A tryptophan on a helix, with lysines and arginines nearby, is the most distinctive residue of this binding site. The target is a bacterial RelE/ParE family toxin from a type II toxin-antitoxin system, and the binder is a 94-residue minibinder that meets it with helices 2 and 3. All structures and outcomes here are computed predictions, not laboratory measurements.

Target sequence: MYRIATTPEFDTNLKRLDRDIARRIIKKTEWLSHHPETLRFPLKNPPKDLKGIQKYRIGDYRVLLWVDHKERQITLYGVEHRRSVYDDI

Starting binder sequence: SARARTIRELIRIGRRLRRRIRRIIRRGIRSRRARRRFMRILNAIAEDFDEAEAEFEALMEIGEDEERLEEVEQELIDLIELYKKLLRRVRAAA

Each step makes one mutation in the baseline, meaning the best binder so far, and is compared with it.

## Step 1: Lys85→Trp

Q: Is Lys85→Trp predicted to be affinity-enhancing, affinity-reducing or neutral?

A: Affinity-reducing, by prediction. Lys85, on binder helix 3, rests against target Ile89. With tryptophan there, the binder cannot be placed reliably, so no new contacts explain the loss. A rigid ring may fit less easily than a flexible chain. Lys85 stays.

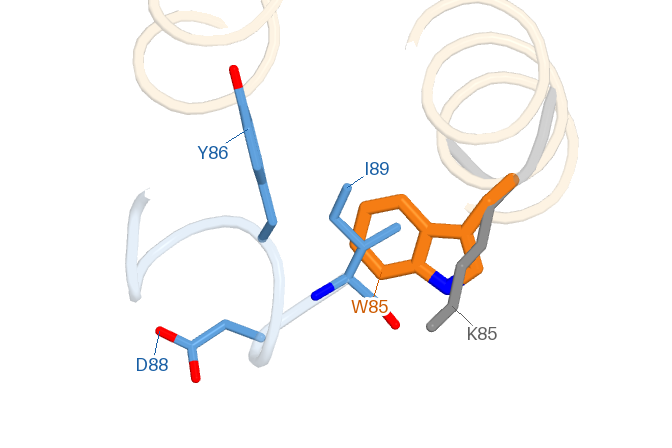
Lys85→Trp overlaid on the earlier pose, with the old side chain gray, the new one orange, and target Tyr86, Asp88 and Ile89 blue. In every panel, a dashed line is a polar contact in that particular model; only those that persist from model to model count as bonds in the text.

## Step 2: Asp65→Trp

Q: Which word fits predicted binding after Asp65→Trp, stronger or weaker?

A: Neither; it is predicted to be about equal. Asp65, in the loop between binder helices 2 and 3, touches target Trp31 and hydrogen-bonds to it. Tryptophan gives up that bond but lies against target Trp31 and His35, so the added packing may just offset the loss. The baseline keeps Asp65.

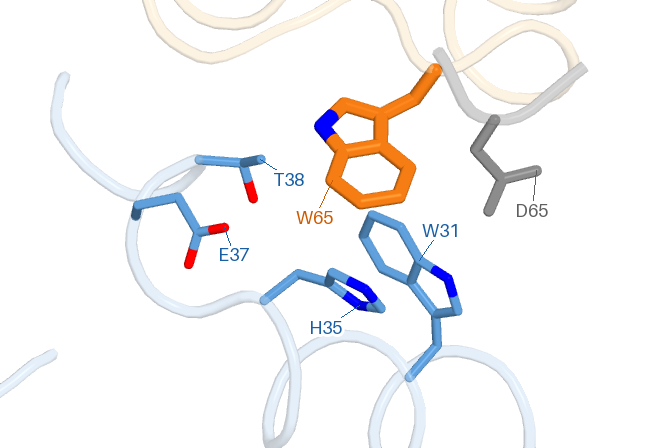
Asp65→Trp with target Trp31, His35, Glu37 and Thr38.

## Step 3: Lys85→Phe

Q: If only mutations that improve predicted binding qualify, does Lys85→Phe?

A: It doesn't; computed binding goes down. Replacing the lysine that meets target Ile89 again leaves the complex uncertain. Both aromatic replacements fare worse, which suggests that a hydrophobic neighbour alone is not enough to make a ring welcome. Lys85 is retained.

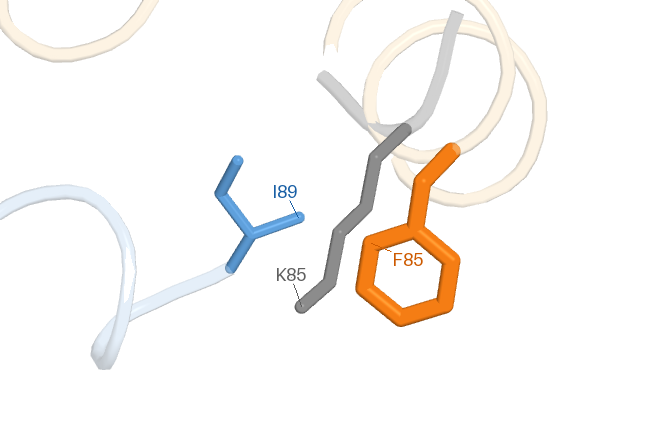
Lys85→Phe with target Ile89.

## Step 4: Glu55→Phe

Q: Would you expect Glu55→Phe to help the binder engage the target?

A: Yes, it is predicted to help. Glu55, on binder helix 2, only grazes target Tyr56, whereas phenylalanine settles against target Trp31, Thr38 and Tyr56. This largely aromatic patch probably suits a nonpolar ring better than a carboxylate, which is costly to strip of water.

Contacts also change elsewhere. Binder Asp50 and Glu51 now reach target Phe41, and the salt bridge to target Arg62 passes from binder Glu75 to Asp48, while binder Glu67 loses its bridge to target Lys28. Phe55 joins the baseline.

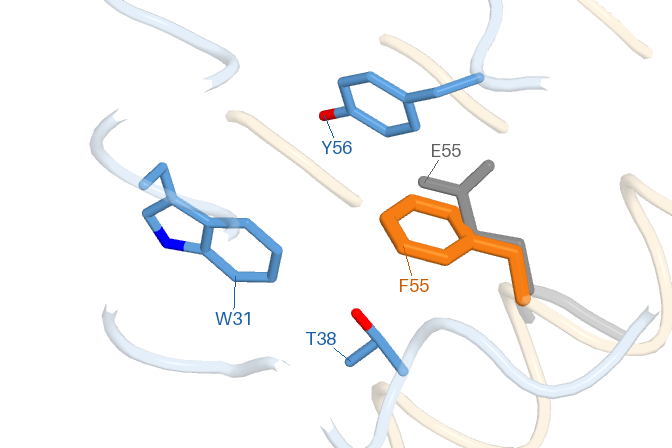
Glu55→Phe with target Trp31, Thr38 and Tyr56.

## Step 5: Phe55→Gln

Q: Is Phe55→Gln worth making?

A: Probably not; binding is predicted to fall. Glutamine still touches target Tyr56 and hydrogen-bonds to the backbone of target Thr38, but it no longer covers target Trp31, which also loses its hydrogen bond to binder Asp65. With both glutamate and glutamine behind phenylalanine, nonpolar packing appears to be what counts here. Phe55 stays.

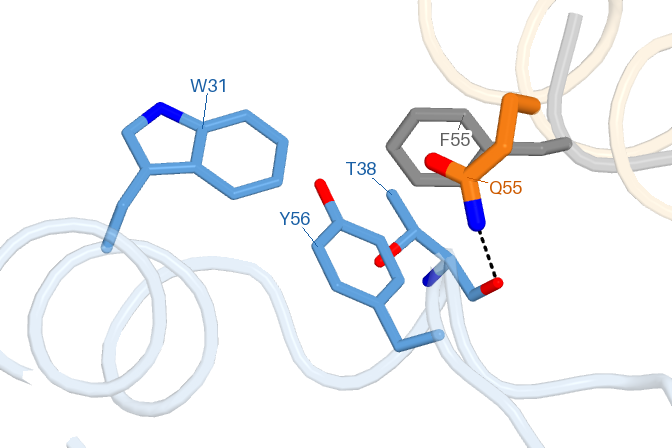
Phe55→Gln with target Trp31, Thr38 and Tyr56.

## Step 6: Ala58→Met

Q: Is predicted binding diminished, enhanced or unchanged by Ala58→Met?

A: It is predicted to be diminished. Ala58, on binder helix 2, sits against target Thr38, and the methionine variant yields no dependable arrangement. Where a methyl group already reaches the target, a longer side chain may lack room. The baseline keeps Ala58.

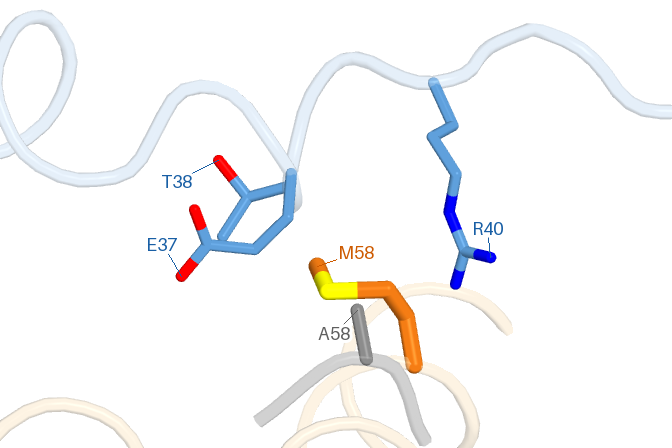
Ala58→Met with target Glu37, Thr38 and Arg40.

## Step 7: Glu71→Pro

Q: How would you classify the predicted effect of Glu71→Pro on affinity?

A: As a large predicted reduction. Glu71, on binder helix 3, lies along target Lys28 and forms a salt bridge with it. The variant's placement is too uncertain to read. Proline removes the charge and cannot donate a helical backbone hydrogen bond, and either could contribute. Glu71 stays.

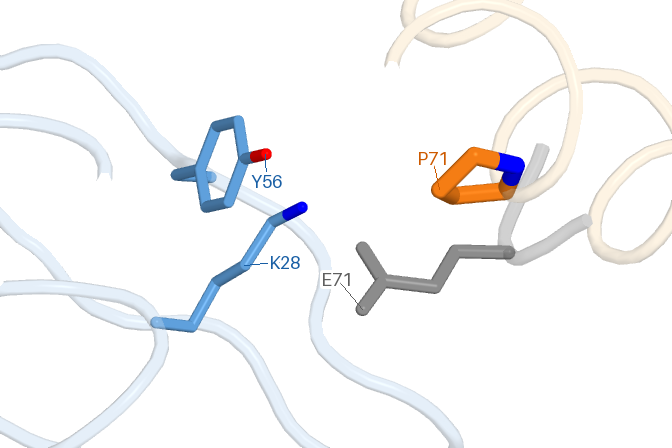
Glu71→Pro with target Lys28 and Tyr56.

## Step 8: Ile62→Asn

Q: Should Ile62→Asn make modelled binding stronger or weaker?

A: Weaker, as modelled. Ile62, near the end of binder helix 2, nestles against target Trp31, His35 and Glu37. With asparagine the binder shifts, and the new side chain merely brushes target Arg40 and Phe41. Binder Glu75 regains its salt bridge to target Arg62, but binder Asp48 loses those to target Lys55 and Arg62. Isoleucine's nonpolar bulk may help seat the helix, and it is retained.

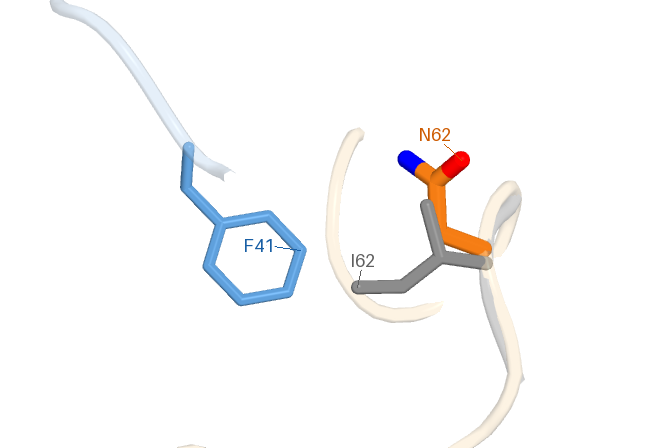
Ile62→Asn with target Phe41, the old binder overlaid on the new pose.

## Step 9: Ile62→Thr

Q: On a budget reserved for predicted gains, does Ile62→Thr make the cut?

A: It doesn't; predicted binding drops. Threonine keeps the contact with target Glu37 but not those with Trp31 and His35, and binder Asp48 loses its salt bridges to target Lys55 and Arg83. Threonine branches like isoleucine but is smaller and more polar, so branching alone seems insufficient. Ile62 stays.

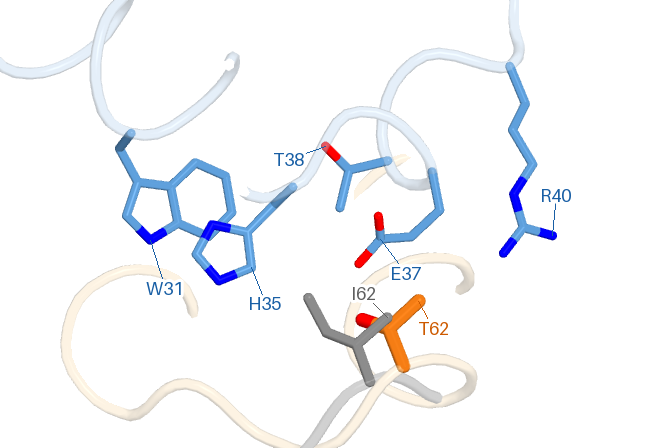
Ile62→Thr with target Trp31, His35, Glu37, Thr38 and Arg40.

## Step 10: Glu47→Asp

Q: Is Glu47→Asp likely to help engagement?

A: No, predicted engagement seems unaffected. Glu47, on binder helix 2, forms a salt bridge with target Arg83, while the shorter aspartate hardly reaches target Arg83 or Phe41. The bridge appears dispensable, perhaps because binder Asp48 also pairs with that arginine. The baseline keeps Glu47.

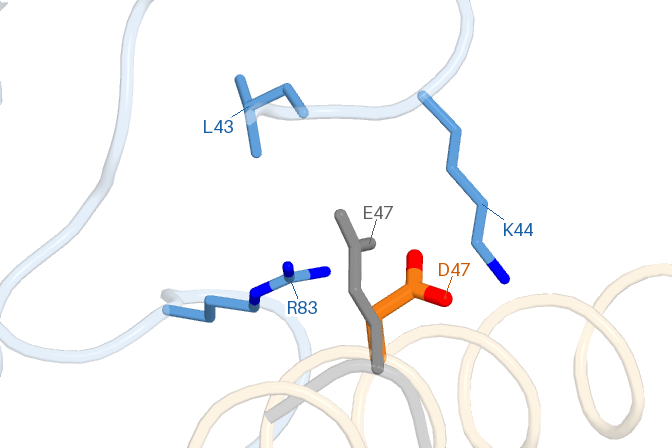
Glu47→Asp with target Leu43, Lys44 and Arg83.

## Step 11: Ile62→His

Q: What about Ile62→His: is it worthwhile?

A: Probably not; a loss of binding is predicted. Isoleucine's fit against target Trp31, His35 and Glu37 gives way to a complex too doubtful to interpret. Asparagine, threonine and histidine differ in shape, yet all are more polar and all fare worse, pointing to a hydrophobic preference. Ile62 remains.

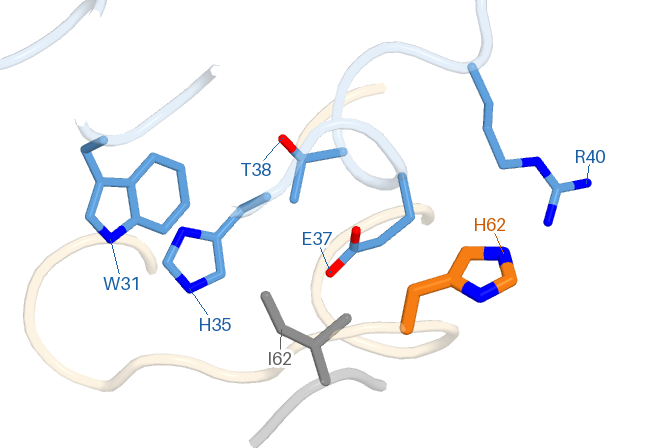
Ile62→His with target Trp31, His35, Glu37, Thr38 and Arg40.

## Step 12: Glu75→Ser

Q: Does Glu75→Ser enhance, preserve or diminish predicted binding?

A: It diminishes predicted binding. Glu75, on binder helix 3, lies against target Arg57 in a salt bridge. Serine, short and uncharged, scarcely reaches that arginine, and binder Asp48 also loses its bridge to target Lys55. Reach and negative charge may both matter, though this mutation cannot separate them. Glu75 stays.

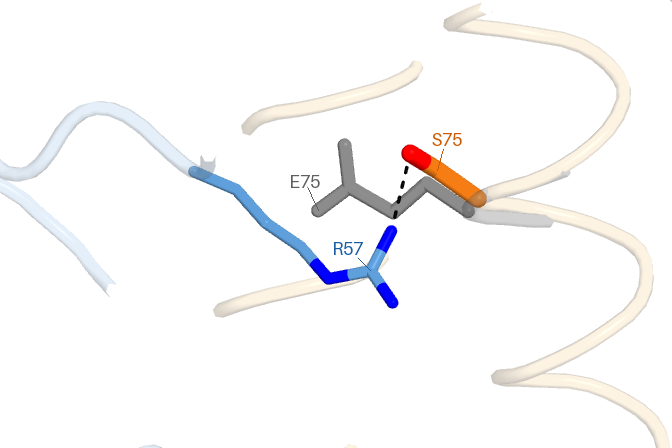
Glu75→Ser with target Arg57.

## Step 13: Glu61→Asp

Q: In predicted affinity, is Glu61→Asp enhancing, reducing or neutral?

A: It is predicted to be neutral. Glu61, on binder helix 2, makes a salt bridge with target Arg40, and aspartate preserves it. The long, flexible arginine can probably accommodate either acid. With nothing gained, the baseline keeps Glu61.

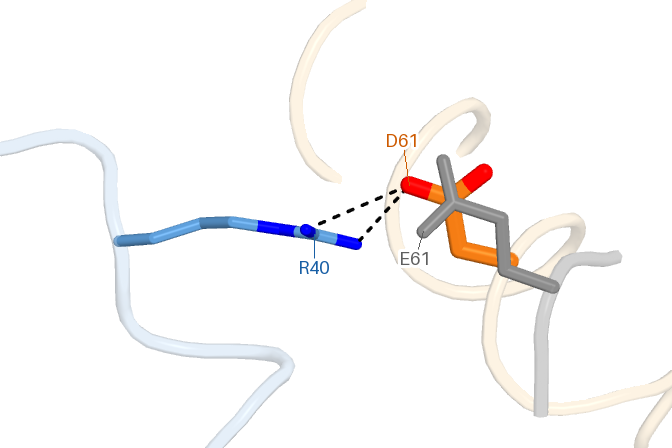
Glu61→Asp with target Arg40.

## Step 14: Leu59→Ser

Q: Stronger or weaker: what binding is expected from Leu59→Ser?

A: Weaker binding is expected. Leu59, on binder helix 2, leans on target Trp31, and no trustworthy placement emerges with serine. A small hydroxyl side chain is presumably a poor substitute for leucine's hydrocarbon surface against the indole ring. Leu59 is retained.

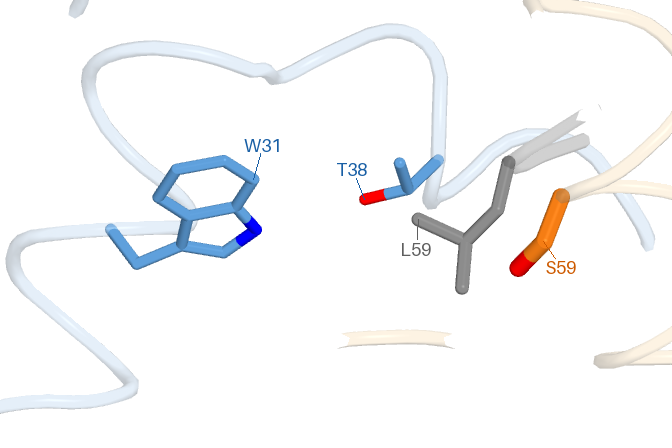
Leu59→Ser with target Trp31 and Thr38.

## Step 15: Glu71→Lys

Q: Does Glu71→Lys qualify as a predicted improvement?

A: It doesn't; computed binding falls steeply. The acid paired with target Lys28 becomes a base, and the binder's position is left unresolved. Repulsion from target Lys28 and nearby Arg24 is plausible. Lysine suits helices, unlike proline, so their shared decline suggests that the negative charge itself matters. Glu71 stays.

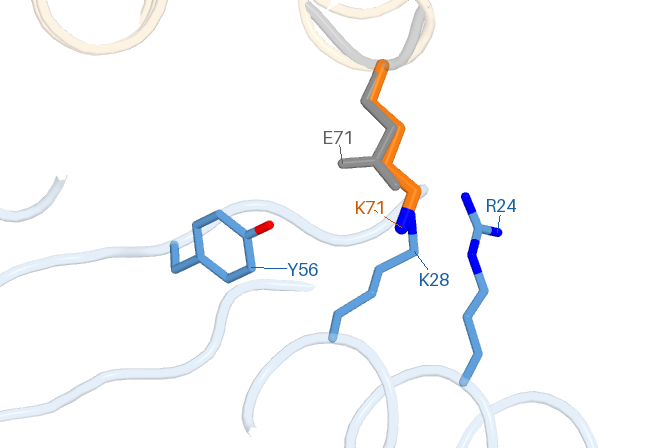
Glu71→Lys overlaid on the earlier pose, with target Arg24, Lys28 and Tyr56.

## Step 16: Arg68→Gln

Q: Would you expect Arg68→Gln to aid engagement?

A: Yes, it is predicted to help greatly. Arg68, early in binder helix 3, rests on target Trp31 but holds its positive charge close to target Lys28. Glutamine keeps the ring contact and hydrogen-bonds to that lysine, probably turning a repulsion into an attraction.

Binder Glu67 also gains a salt bridge to target Lys27, and binder Ala58 reaches target Phe41. Some contacts lapse, including the bridge from binder Asp48 to target Arg62. Gln68 joins Phe55 in the baseline.

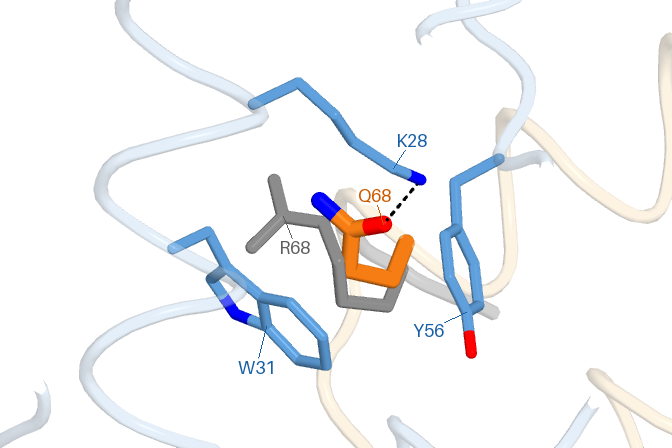
Arg68→Gln with target Lys28, Trp31 and Tyr56.

## Step 17: Ala54→Asp

Q: Is Ala54→Asp worth a try?

A: Probably, yes; a gain in binding is predicted. At this position on binder helix 2, alanine and aspartate both touch target Phe41. Elsewhere, binder Asp78 comes near the similarly charged target Asp60, and binder Lys85 loses a hydrogen bond to the backbone of target Ile89. These contacts do not explain the gain, although extra negative charge may suit so basic a site. Asp54 enters the baseline.

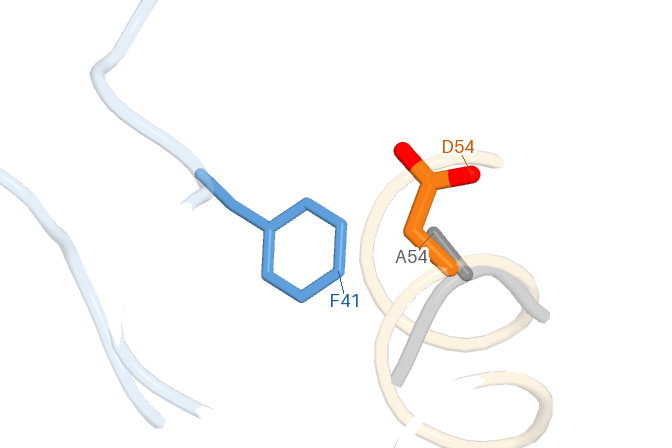
Ala54→Asp with target Phe41.

## Step 18: Glu67→Lys

Q: Is modelled binding diminished, enhanced or level after Glu67→Lys?

A: Modelled binding is diminished. Glu67, at the start of binder helix 3, forms a salt bridge with target Lys27, whereas lysine finds no lasting partner on the target. Losing that attraction is the likely cost. Glu67 stays.

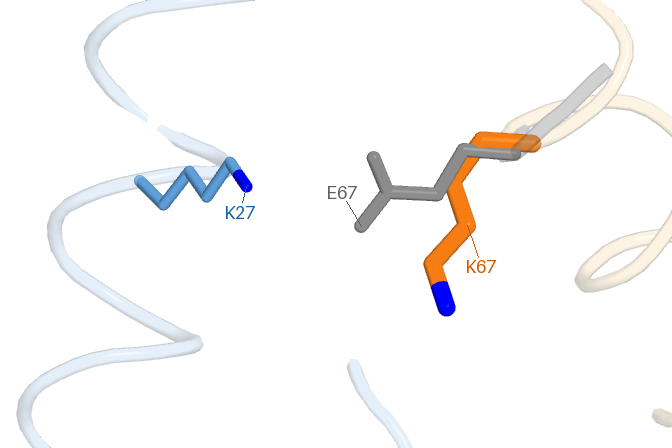
Glu67→Lys with target Lys27.

## Step 19: Glu61→Arg

Q: Should Glu61→Arg be classed as enhancing, reducing or neutral for predicted affinity?

A: Strongly reducing, by prediction. The salt bridge to target Arg40 disappears, and the new arginine only skims target Glu37. Binder Asp48 and Glu51 also lose their bridges to target Lys55, and binder Asp54 leaves target Phe41. Since aspartate is tolerated here, charge seems to matter more than exact length. The baseline keeps Glu61.

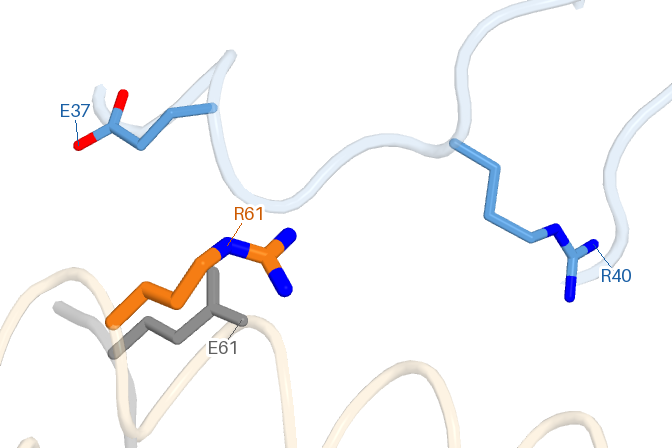
Glu61→Arg with target Glu37 and Arg40.

## The resulting design

The best design carries Ala54→Asp/Glu55→Phe/Arg68→Gln. It is predicted to bind far better than the starting binder, and its interface is modelled with confidence.

Final binder sequence: SARARTIRELIRIGRRLRRRIRRIIRRGIRSRRARRRFMRILNAIAEDFDEAEDFFEALMEIGEDEEQLEEVEQELIDLIELYKKLLRRVRAAA

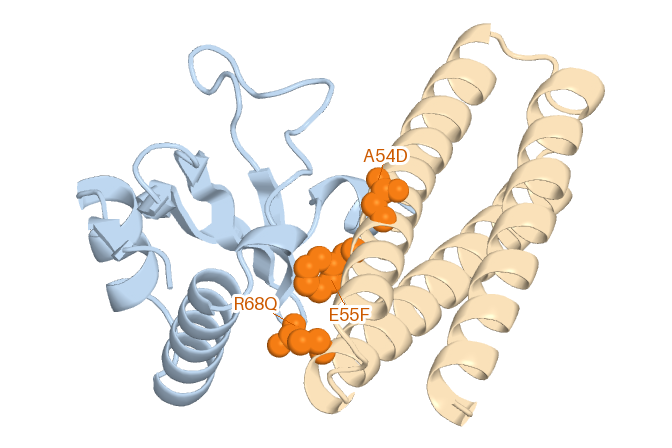
The whole final complex, with the target pale blue, the binder pale orange and the side chains of Ala54→Asp/Glu55→Phe/Arg68→Gln as orange spheres.

## What this target wants

The predictions favor a hydrophobic cluster around target Trp31, made of binder Phe55, Leu59 and Ile62, with a small residue such as alanine at 58. At binder position 68, they favor a neutral hydrogen-bonding side chain beside target Lys28.

Around that cluster, they favor acids facing the target's bases. Binder position 61 takes either acid opposite target Arg40, binder Glu67 meets target Lys27, and binder Glu75 meets target Arg57. Binder Glu71 pairs with target Lys28 or, in the final design, Arg24. Aspartate is also preferred to alanine at binder position 54, for reasons that remain unclear. Binder positions 47 and 65 tolerate the replacements tried, without benefit.

On the binder, the predictions argue against polar replacements at 55, 59 and 62, methionine at 58, aromatic rings in place of Lys85, serine at 75 and proline at 71. Above all, they favor keeping positive charge away from binder positions 61, 67, 68 and 71, which face the target's lysines and arginines.